# A nanobody against a winged helix-turn-helix regulator from Stappia

A tryptophan on one of the target's helices is the landmark of this site, surrounded by small hydrophobic residues and charged side chains. The target is a winged helix-turn-helix transcriptional regulator from an unclassified Stappia, possibly just one domain of it, and the binder is a 115-residue nanobody.

Target sequence: MEILKGAWTPNVIWCLAAGPRRFSELRLDIPAVSAKVLTARLRDLERKGVVARTVRPTSPPSVEYCLTDLGAELLPAIRAIVDVSHKLKTRNTPADLSGDTEVEVGE

Starting nanobody: QVQLVESGGALVQPGGSLRLSCAASGFTISSYAVRWYRQAPGKEREWVAGMVSPLSGKSYEDSVKGRFTISRDDARNTVYLQMNSLKPEDTAVYYCNVLDDPFYWGQGTQVTVSS

All structures and binding effects here are computational estimates, yet to be tested by experiment. Numbering runs sequentially along each chain, without an antibody scheme. Each trial edits the nanobody and is compared with the incumbent, the best design so far.

## S53→G + P54→F + L55→F

Q: In CDR2, the backbone of S53 hydrogen-bonds to target W14, P54 rests against target H86, and L55 grazes W14. Is complex formation favoured or disfavoured by S53→G + P54→F + L55→F?

A: Disfavoured, the prediction says. F54 meets target W14 and H86, and F55 meets W14 and C15, but G53 loses the hydrogen bond. Removing proline while adding glycine may leave the loop too flexible. The incumbent stays.

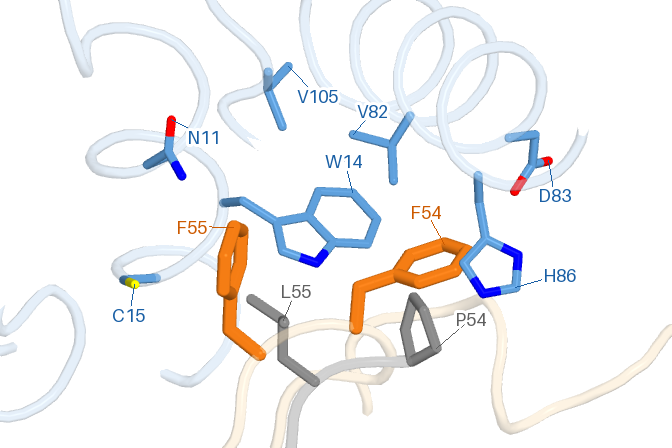
L55→F and P54→F near target W14, C15 and H86, with old side chains gray, new ones orange and target residues blue. These views use one predicted model apiece and draw its polar contacts as dashes; the text goes by what most predictions agree on, which may be fewer bonds.

## P54→L + D100→W

Q: P54 touches target H86, while D100 in CDR3 lies against target P76 and forms a salt bridge with R79. Tell me whether P54→L + D100→W affects binding.

A: It seems to: predicted binding weakens sharply, and no reliable complex emerges. Tryptophan cannot replace a salt bridge, which is one plausible cause. Neither edit is kept.

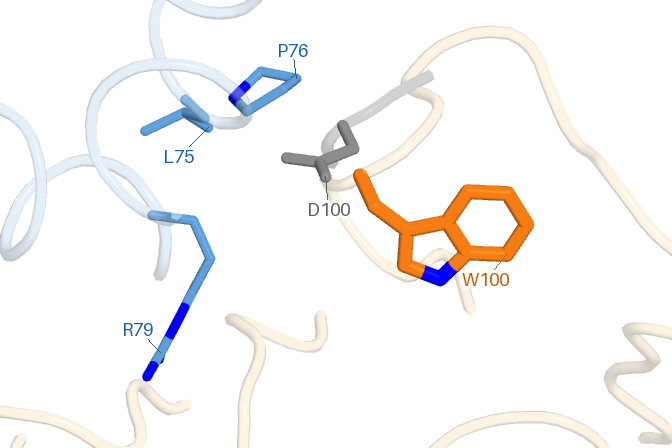
D100→W beside target L75, P76 and R79.

## S31→A + D100→L

Q: S31 in CDR1 skims target W14, R79 and D83, and D100 contacts target P76 and R79. Is binding worse or better with S31→A + D100→L?

A: Worse, as computed. The nanobody shifts, and although the backbone of A31 hydrogen-bonds to target R79, L100 finds no lasting partner. Losing the charge pair probably outweighs that gain, and the incumbent stands.

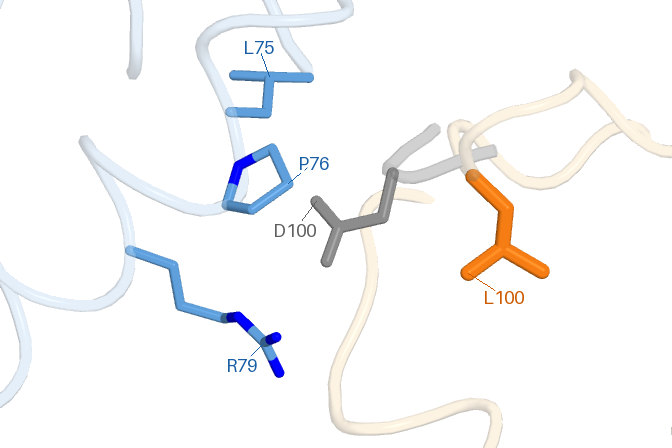
D100→L beside target L75, P76 and R79.

## V52→T + G57→I + L99→F

Q: V52 in CDR2 sits against target W14, A17 and A18, while G57 (CDR2) and L99 (CDR3) have no consistent contacts. With V52→T + G57→I + L99→F, is binding tightened or loosened?

A: Seemingly neither, in the model. The pose moves, I57 reaches target C15 and D29, and F99 reaches L75. However, T52 lets go of target A17, and D100 of target P76. Gains and losses may cancel, and nothing is carried forward.

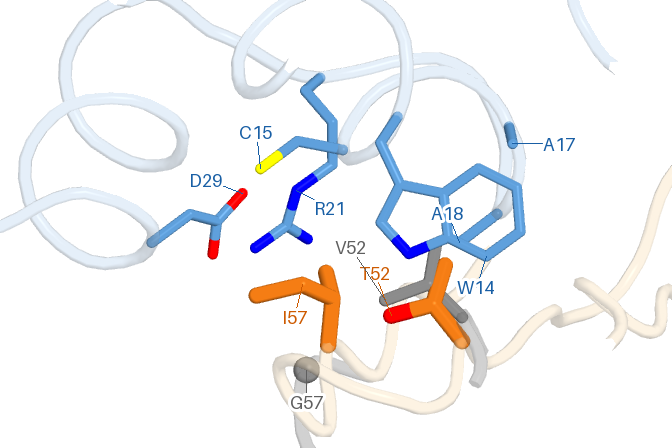
V52→T and G57→I near target W14, C15, A17, A18 and D29.

## S31→W + G50→L + V52→Y

Q: S31 brushes target W14, R79 and D83, G50 in CDR2 brushes target A18, and V52 covers W14, A17 and A18. So, S31→W + G50→L + V52→Y: good idea or bad idea for binding?

A: Bad idea by prediction; binding drops steeply, with no trustworthy pose. Every edit adds bulk close to the target, so crowding is a likely explanation. The incumbent remains.

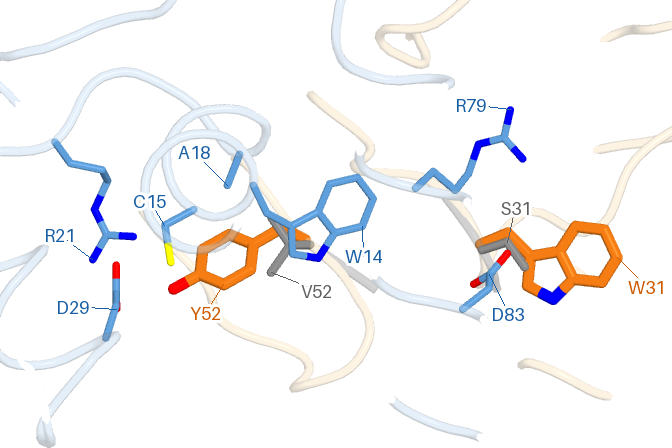
V52→Y and S31→W, laid onto the earlier design's pose, near target W14, A18, R79 and D83.

## G57→I + D101→S

Q: Neither G57 nor D101, in CDR3, holds a steady contact with the target. Is complex formation favoured or disfavoured by G57→I + D101→S?

A: Favoured, in the calculation, and this design becomes the incumbent. I57 leans on target D29, and nanobody S59 gains contact with target A18, while S101 has no regular partner. A branched side chain may fill space and steady CDR2, though removing the charge at 101 could also contribute.

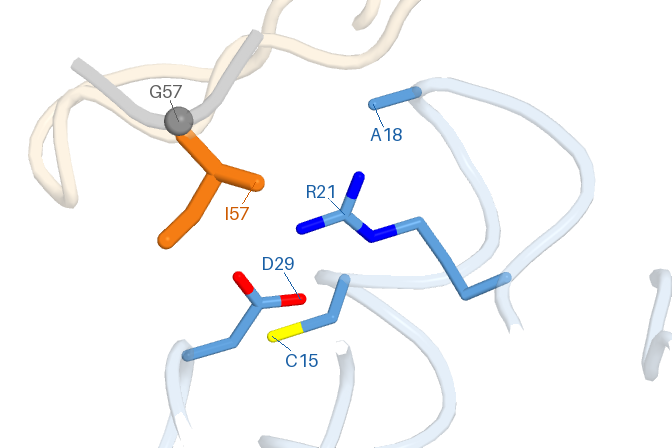
G57→I near target C15, A18, R21 and D29.

## Y32→V + R35→K

Q: In CDR1, Y32 lies against target R79, while R35 touches target A18 and hydrogen-bonds to the backbone of L16 and A17. Tell me whether Y32→V + R35→K affects binding.

A: It seems to: modelled binding weakens. V32 only grazes target W14 and R79, K35 keeps A18 without the hydrogen bonds, and nanobody D100 loses its salt bridge. Lysine probably cannot match arginine's broad spread of hydrogen-bond donors. Both edits are dropped.

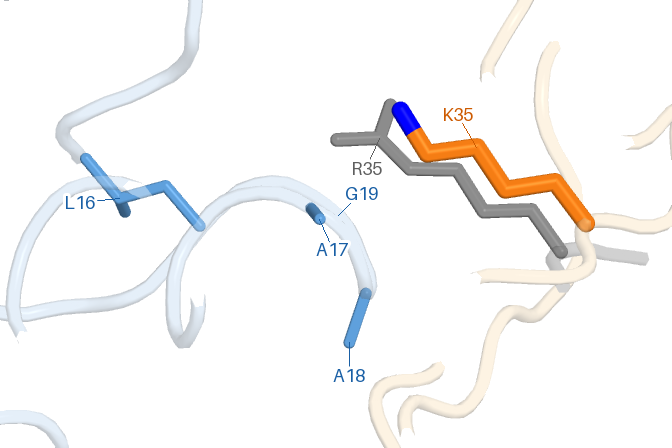
R35→K beside target L16, A17 and A18.

## Y32→K + K58→Y + S59→M

Q: Y32 contacts target R79. In CDR2, K58 skims target R21, while S59 touches A18 and hydrogen-bonds to R21 and the P20 backbone. Is binding worse or better with Y32→K + K58→Y + S59→M?

A: Much worse, by prediction. K32 and Y58 make no steady contact. M59 spreads across target C15, A18, R21 and D29 but lacks serine's hydrogen bonds, and nanobody S53 loses its own. Extra surface apparently cannot replace these polar links, so the incumbent holds.

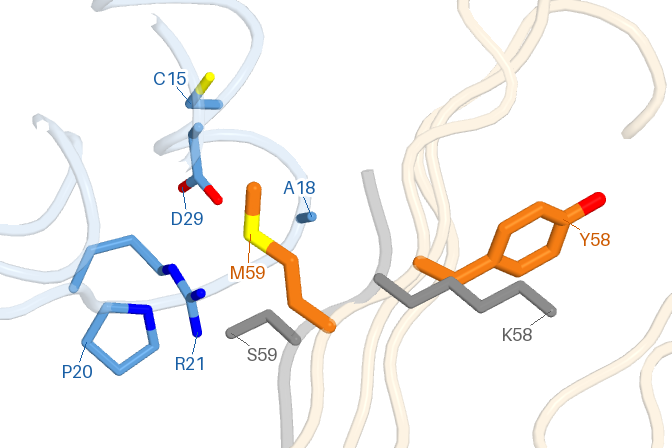
S59→M and K58→Y near target C15, A18, P20, R21 and D29.

## Y32→H + R35→Q + S59→I

Q: Y32 meets target R79, R35 bonds to the target backbone at L16 and A17, and S59 bonds to target P20 and R21. With Y32→H + R35→Q + S59→I, is binding tightened or loosened?

A: Greatly loosened, by the look of the prediction, which finds no dependable complex. Disturbing both hydrogen-bonding anchors together may be the cause. The edits are discarded.

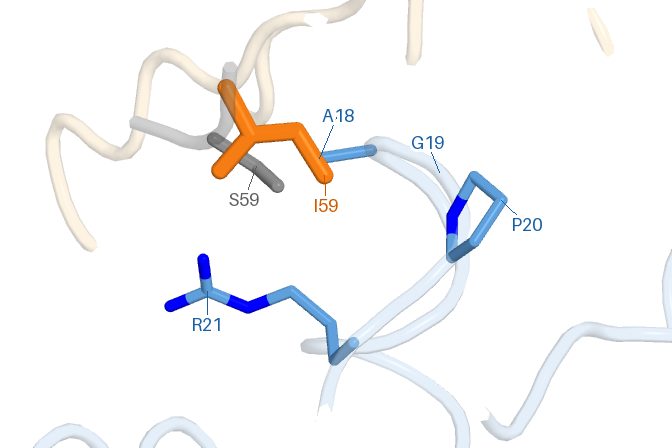
S59→I beside target A18, P20 and R21.

## P54→F + L55→F + F103→S

Q: P54 now touches target V82 and H86, L55 touches target W14, and F103 in CDR3 has no stable contact. P54→F + L55→F + F103→S: good idea or bad idea?

A: Good idea; predicted affinity rises, giving a new incumbent. F54 covers target V82, D83 and H86, and F55 covers W14 and C15. S103 makes no lasting contact, but nanobody S101 now meets target E73 and P76. The rings plausibly suit this partly aromatic patch. They also appeared in the first trial, so the accompanying edits evidently matter.

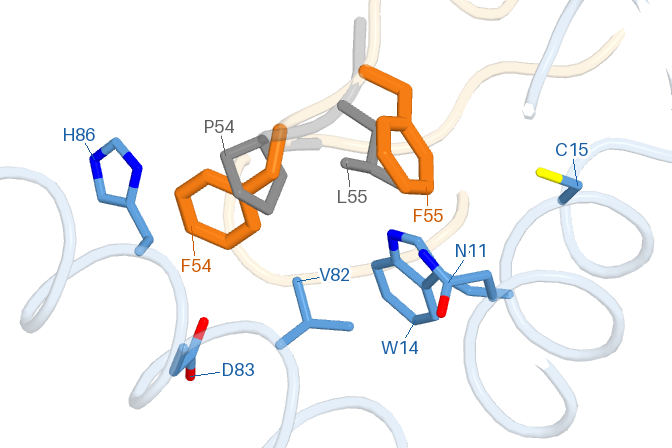
P54→F and L55→F near target W14, C15, V82, D83 and H86.

## S31→R + F55→H + S59→W

Q: S31 grazes target W14 and R79, F55 rests on W14 and C15, and S59 bonds to P20 and R21. Is complex formation favoured or disfavoured by S31→R + F55→H + S59→W?

A: Strongly disfavoured, as modelled. R31 pairs with target D83 but sits near the like-charged R79, and H55 leaves W14. W59 touches target C15, A18, R21 and D29 without serine's hydrogen bonds. Nanobody R35 and S53 also lose bonds, suggesting that the bulk unseats the interface. Nothing is kept.

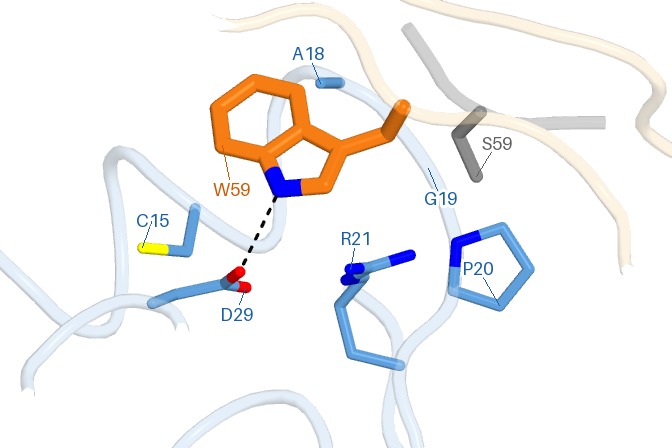
S59→W near target C15, A18, P20, R21 and D29.

## G50→S + F55→Y + S101→Q

Q: G50 skims target A18, F55 contacts W14 and C15, and S101 contacts E73 and P76. Tell me whether G50→S + F55→Y + S101→Q affects binding.

A: It seems to: computed binding weakens greatly, leaving no credible pose to explain why. Each edit adds size and a polar group where room may be scarce. The incumbent stays.

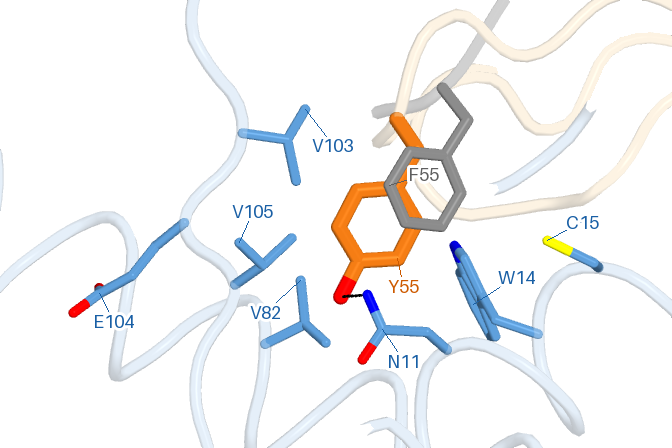
F55→Y near target N11, W14, C15 and V82.

## V34→M + I57→V + L99→F

Q: V34 in CDR1 has no regular target contact, I57 touches target C15 and D29, and L99 now lies against A17, A72 and L75. Is binding worse or better with V34→M + I57→V + L99→F?

A: Better, in the prediction, and this becomes the incumbent. F99 keeps leucine's partners and adds target L67, V57 retains D29, and M34 stays off the interface. The ring probably fills a hydrophobic hollow more fully, though it brought no net gain with different companions earlier.

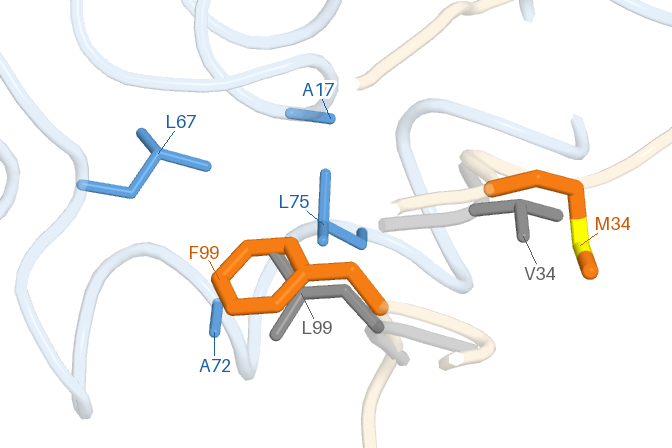
L99→F and V34→M, with target A17, L67, A72 and L75.

## T28→A + S53→G

Q: T28 in CDR1 has no steady partner, and the S53 backbone bonds to target W14. With T28→A + S53→G, is binding tightened or loosened?

A: Seemingly neither, as computed. G53 keeps the bond, which needs no side chain, so glycine is not always costly here. The incumbent is retained.

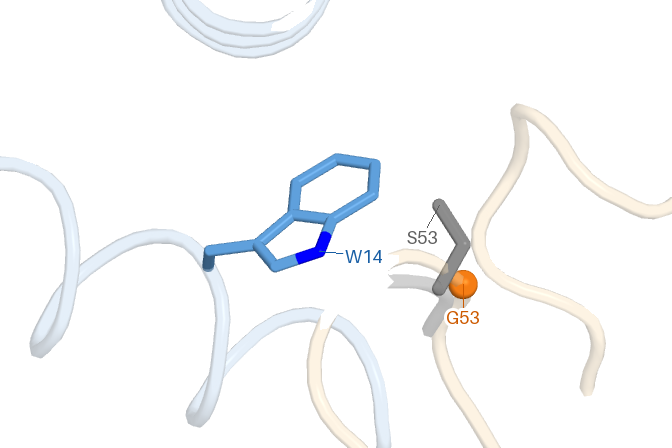
S53→G beside target W14.

## S53→A + F99→W + D100→N

Q: S53 bonds to target W14, F99 nestles among A17, L67, A72 and L75, and D100 touches P76 and pairs with R79. S53→A + F99→W + D100→N: good idea or bad idea?

A: Bad idea, the model says; binding drops sharply. A53 disengages, W99 loses target L75, and neutral N100 forms no salt bridge. Nanobody R35 also loses its bonds to the target backbone, perhaps displaced by the larger ring. All are discarded.

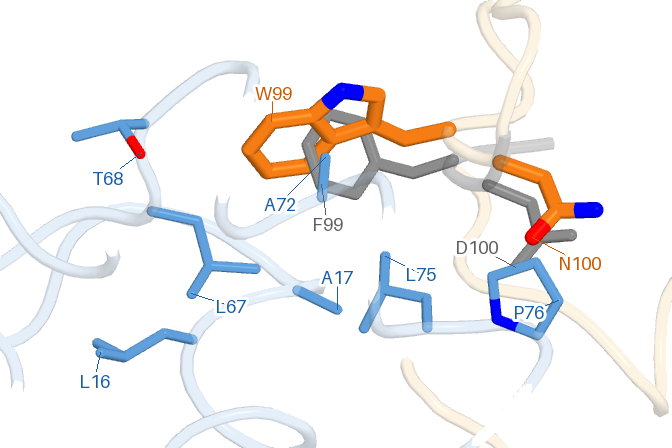
F99→W and D100→N near target A17, L67, A72, L75 and P76.

## G50→A + F55→I + K58→R

Q: G50 brushes target A18, F55 now rests on N11 and W14, and K58 brushes R21. Is complex formation favoured or disfavoured by G50→A + F55→I + K58→R?

A: Heavily disfavoured, by prediction. I55 keeps only target W14, and R58 still just grazes R21. A50 presses on target A18, while nanobody R35 loses that contact and framework W47 loses its hydrogen bond to A18. Even a methyl group may act as a wedge here. The incumbent stands.

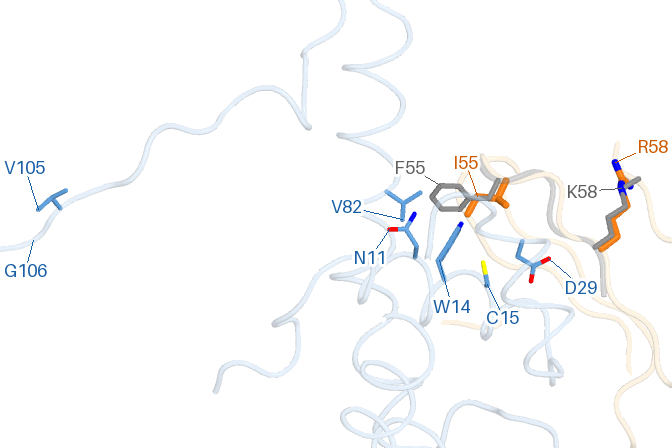
F55→I and K58→R near target N11, W14, C15 and D29.

## V52→T + S53→G + V57→I

Q: V52 covers target W14, A17 and A18, S53 bonds to W14, and V57 touches D29. Tell me whether V52→T + S53→G + V57→I affects binding.

A: It doesn't appear to, in the calculation. T52 gives up target A17, while I57 adds C15. G53 loses the bond to target W14, but the backbone of nanobody F54 takes it over, which may compensate. The edits are not adopted.

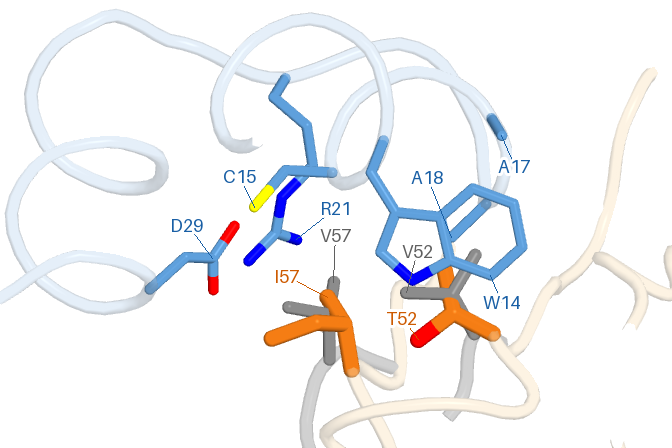
V57→I and V52→T near target W14, C15, A17, A18 and D29.

## R35→N + M51→L

Q: R35 touches target A18 and bonds to the backbone of L16 and A17, while M51 in CDR2 skims A18. Is binding worse or better with R35→N + M51→L?

A: Far worse, as predicted. L51 still skims target A18, but N35 keeps only the bond to A17, and nanobody W47 and S53 lose their hydrogen bonds. Asparagine is probably too short to stand in for arginine. Neither edit is kept.

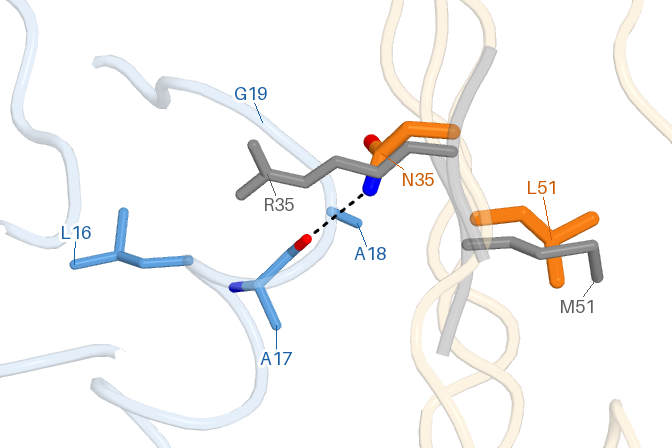
R35→N and M51→L near target L16, A17 and A18.

## The best design

The last incumbent carries V34→M + P54→F + L55→F + G57→V + L99→F + D101→S + F103→S. It is predicted to bind far better than the start, with a confidently modelled interface.

Final nanobody: QVQLVESGGALVQPGGSLRLSCAASGFTISSYAMRWYRQAPGKEREWVAGMVSFFSVKSYEDSVKGRFTISRDDARNTVYLQMNSLKPEDTAVYYCNVFDSPSYWGQGTQVTVSS

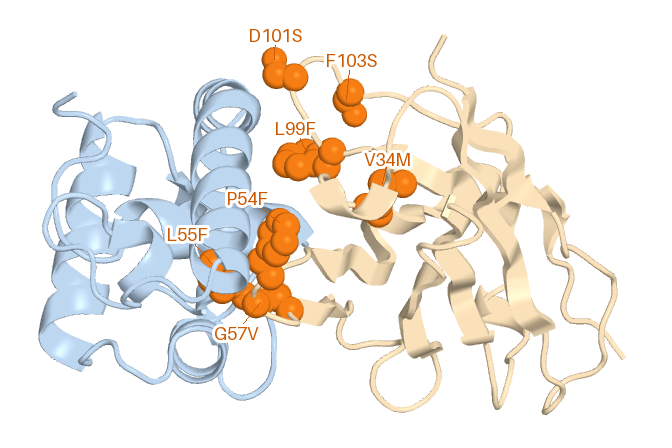
The final complex, with the target pale blue, the nanobody pale orange and side chains that differ from the start as orange spheres.

## What this target wants

Edits always came in groups, so preferences at single positions are inferences.

The predictions favour keeping the nanobody's polar anchors: R35 for the target backbone at L16 and A17, S59 for target P20 and R21, and D100 for target R79, which nanobody Y32 also contacts. Every trial replacing any of these fared worse. The framework, never edited, adds W47 against target A18 to P20, and salt bridges from E61, D62 and K65 to target R56, R22 and E25, respectively.

Around these anchors, the predictions favour fitted hydrophobic groups: F54 against target V82 and H86, F55 against target N11 and W14, and F99 among target A17, L67, A72 and L75. Small branched side chains suit nanobody positions 52 and 57, and serine suits 101.

They disfavour any side chain at nanobody position 50, bulk at 59, loss of the negative charge at 100, and histidine, tyrosine or isoleucine in place of F55. Added contact appears to help when the anchors stay in place.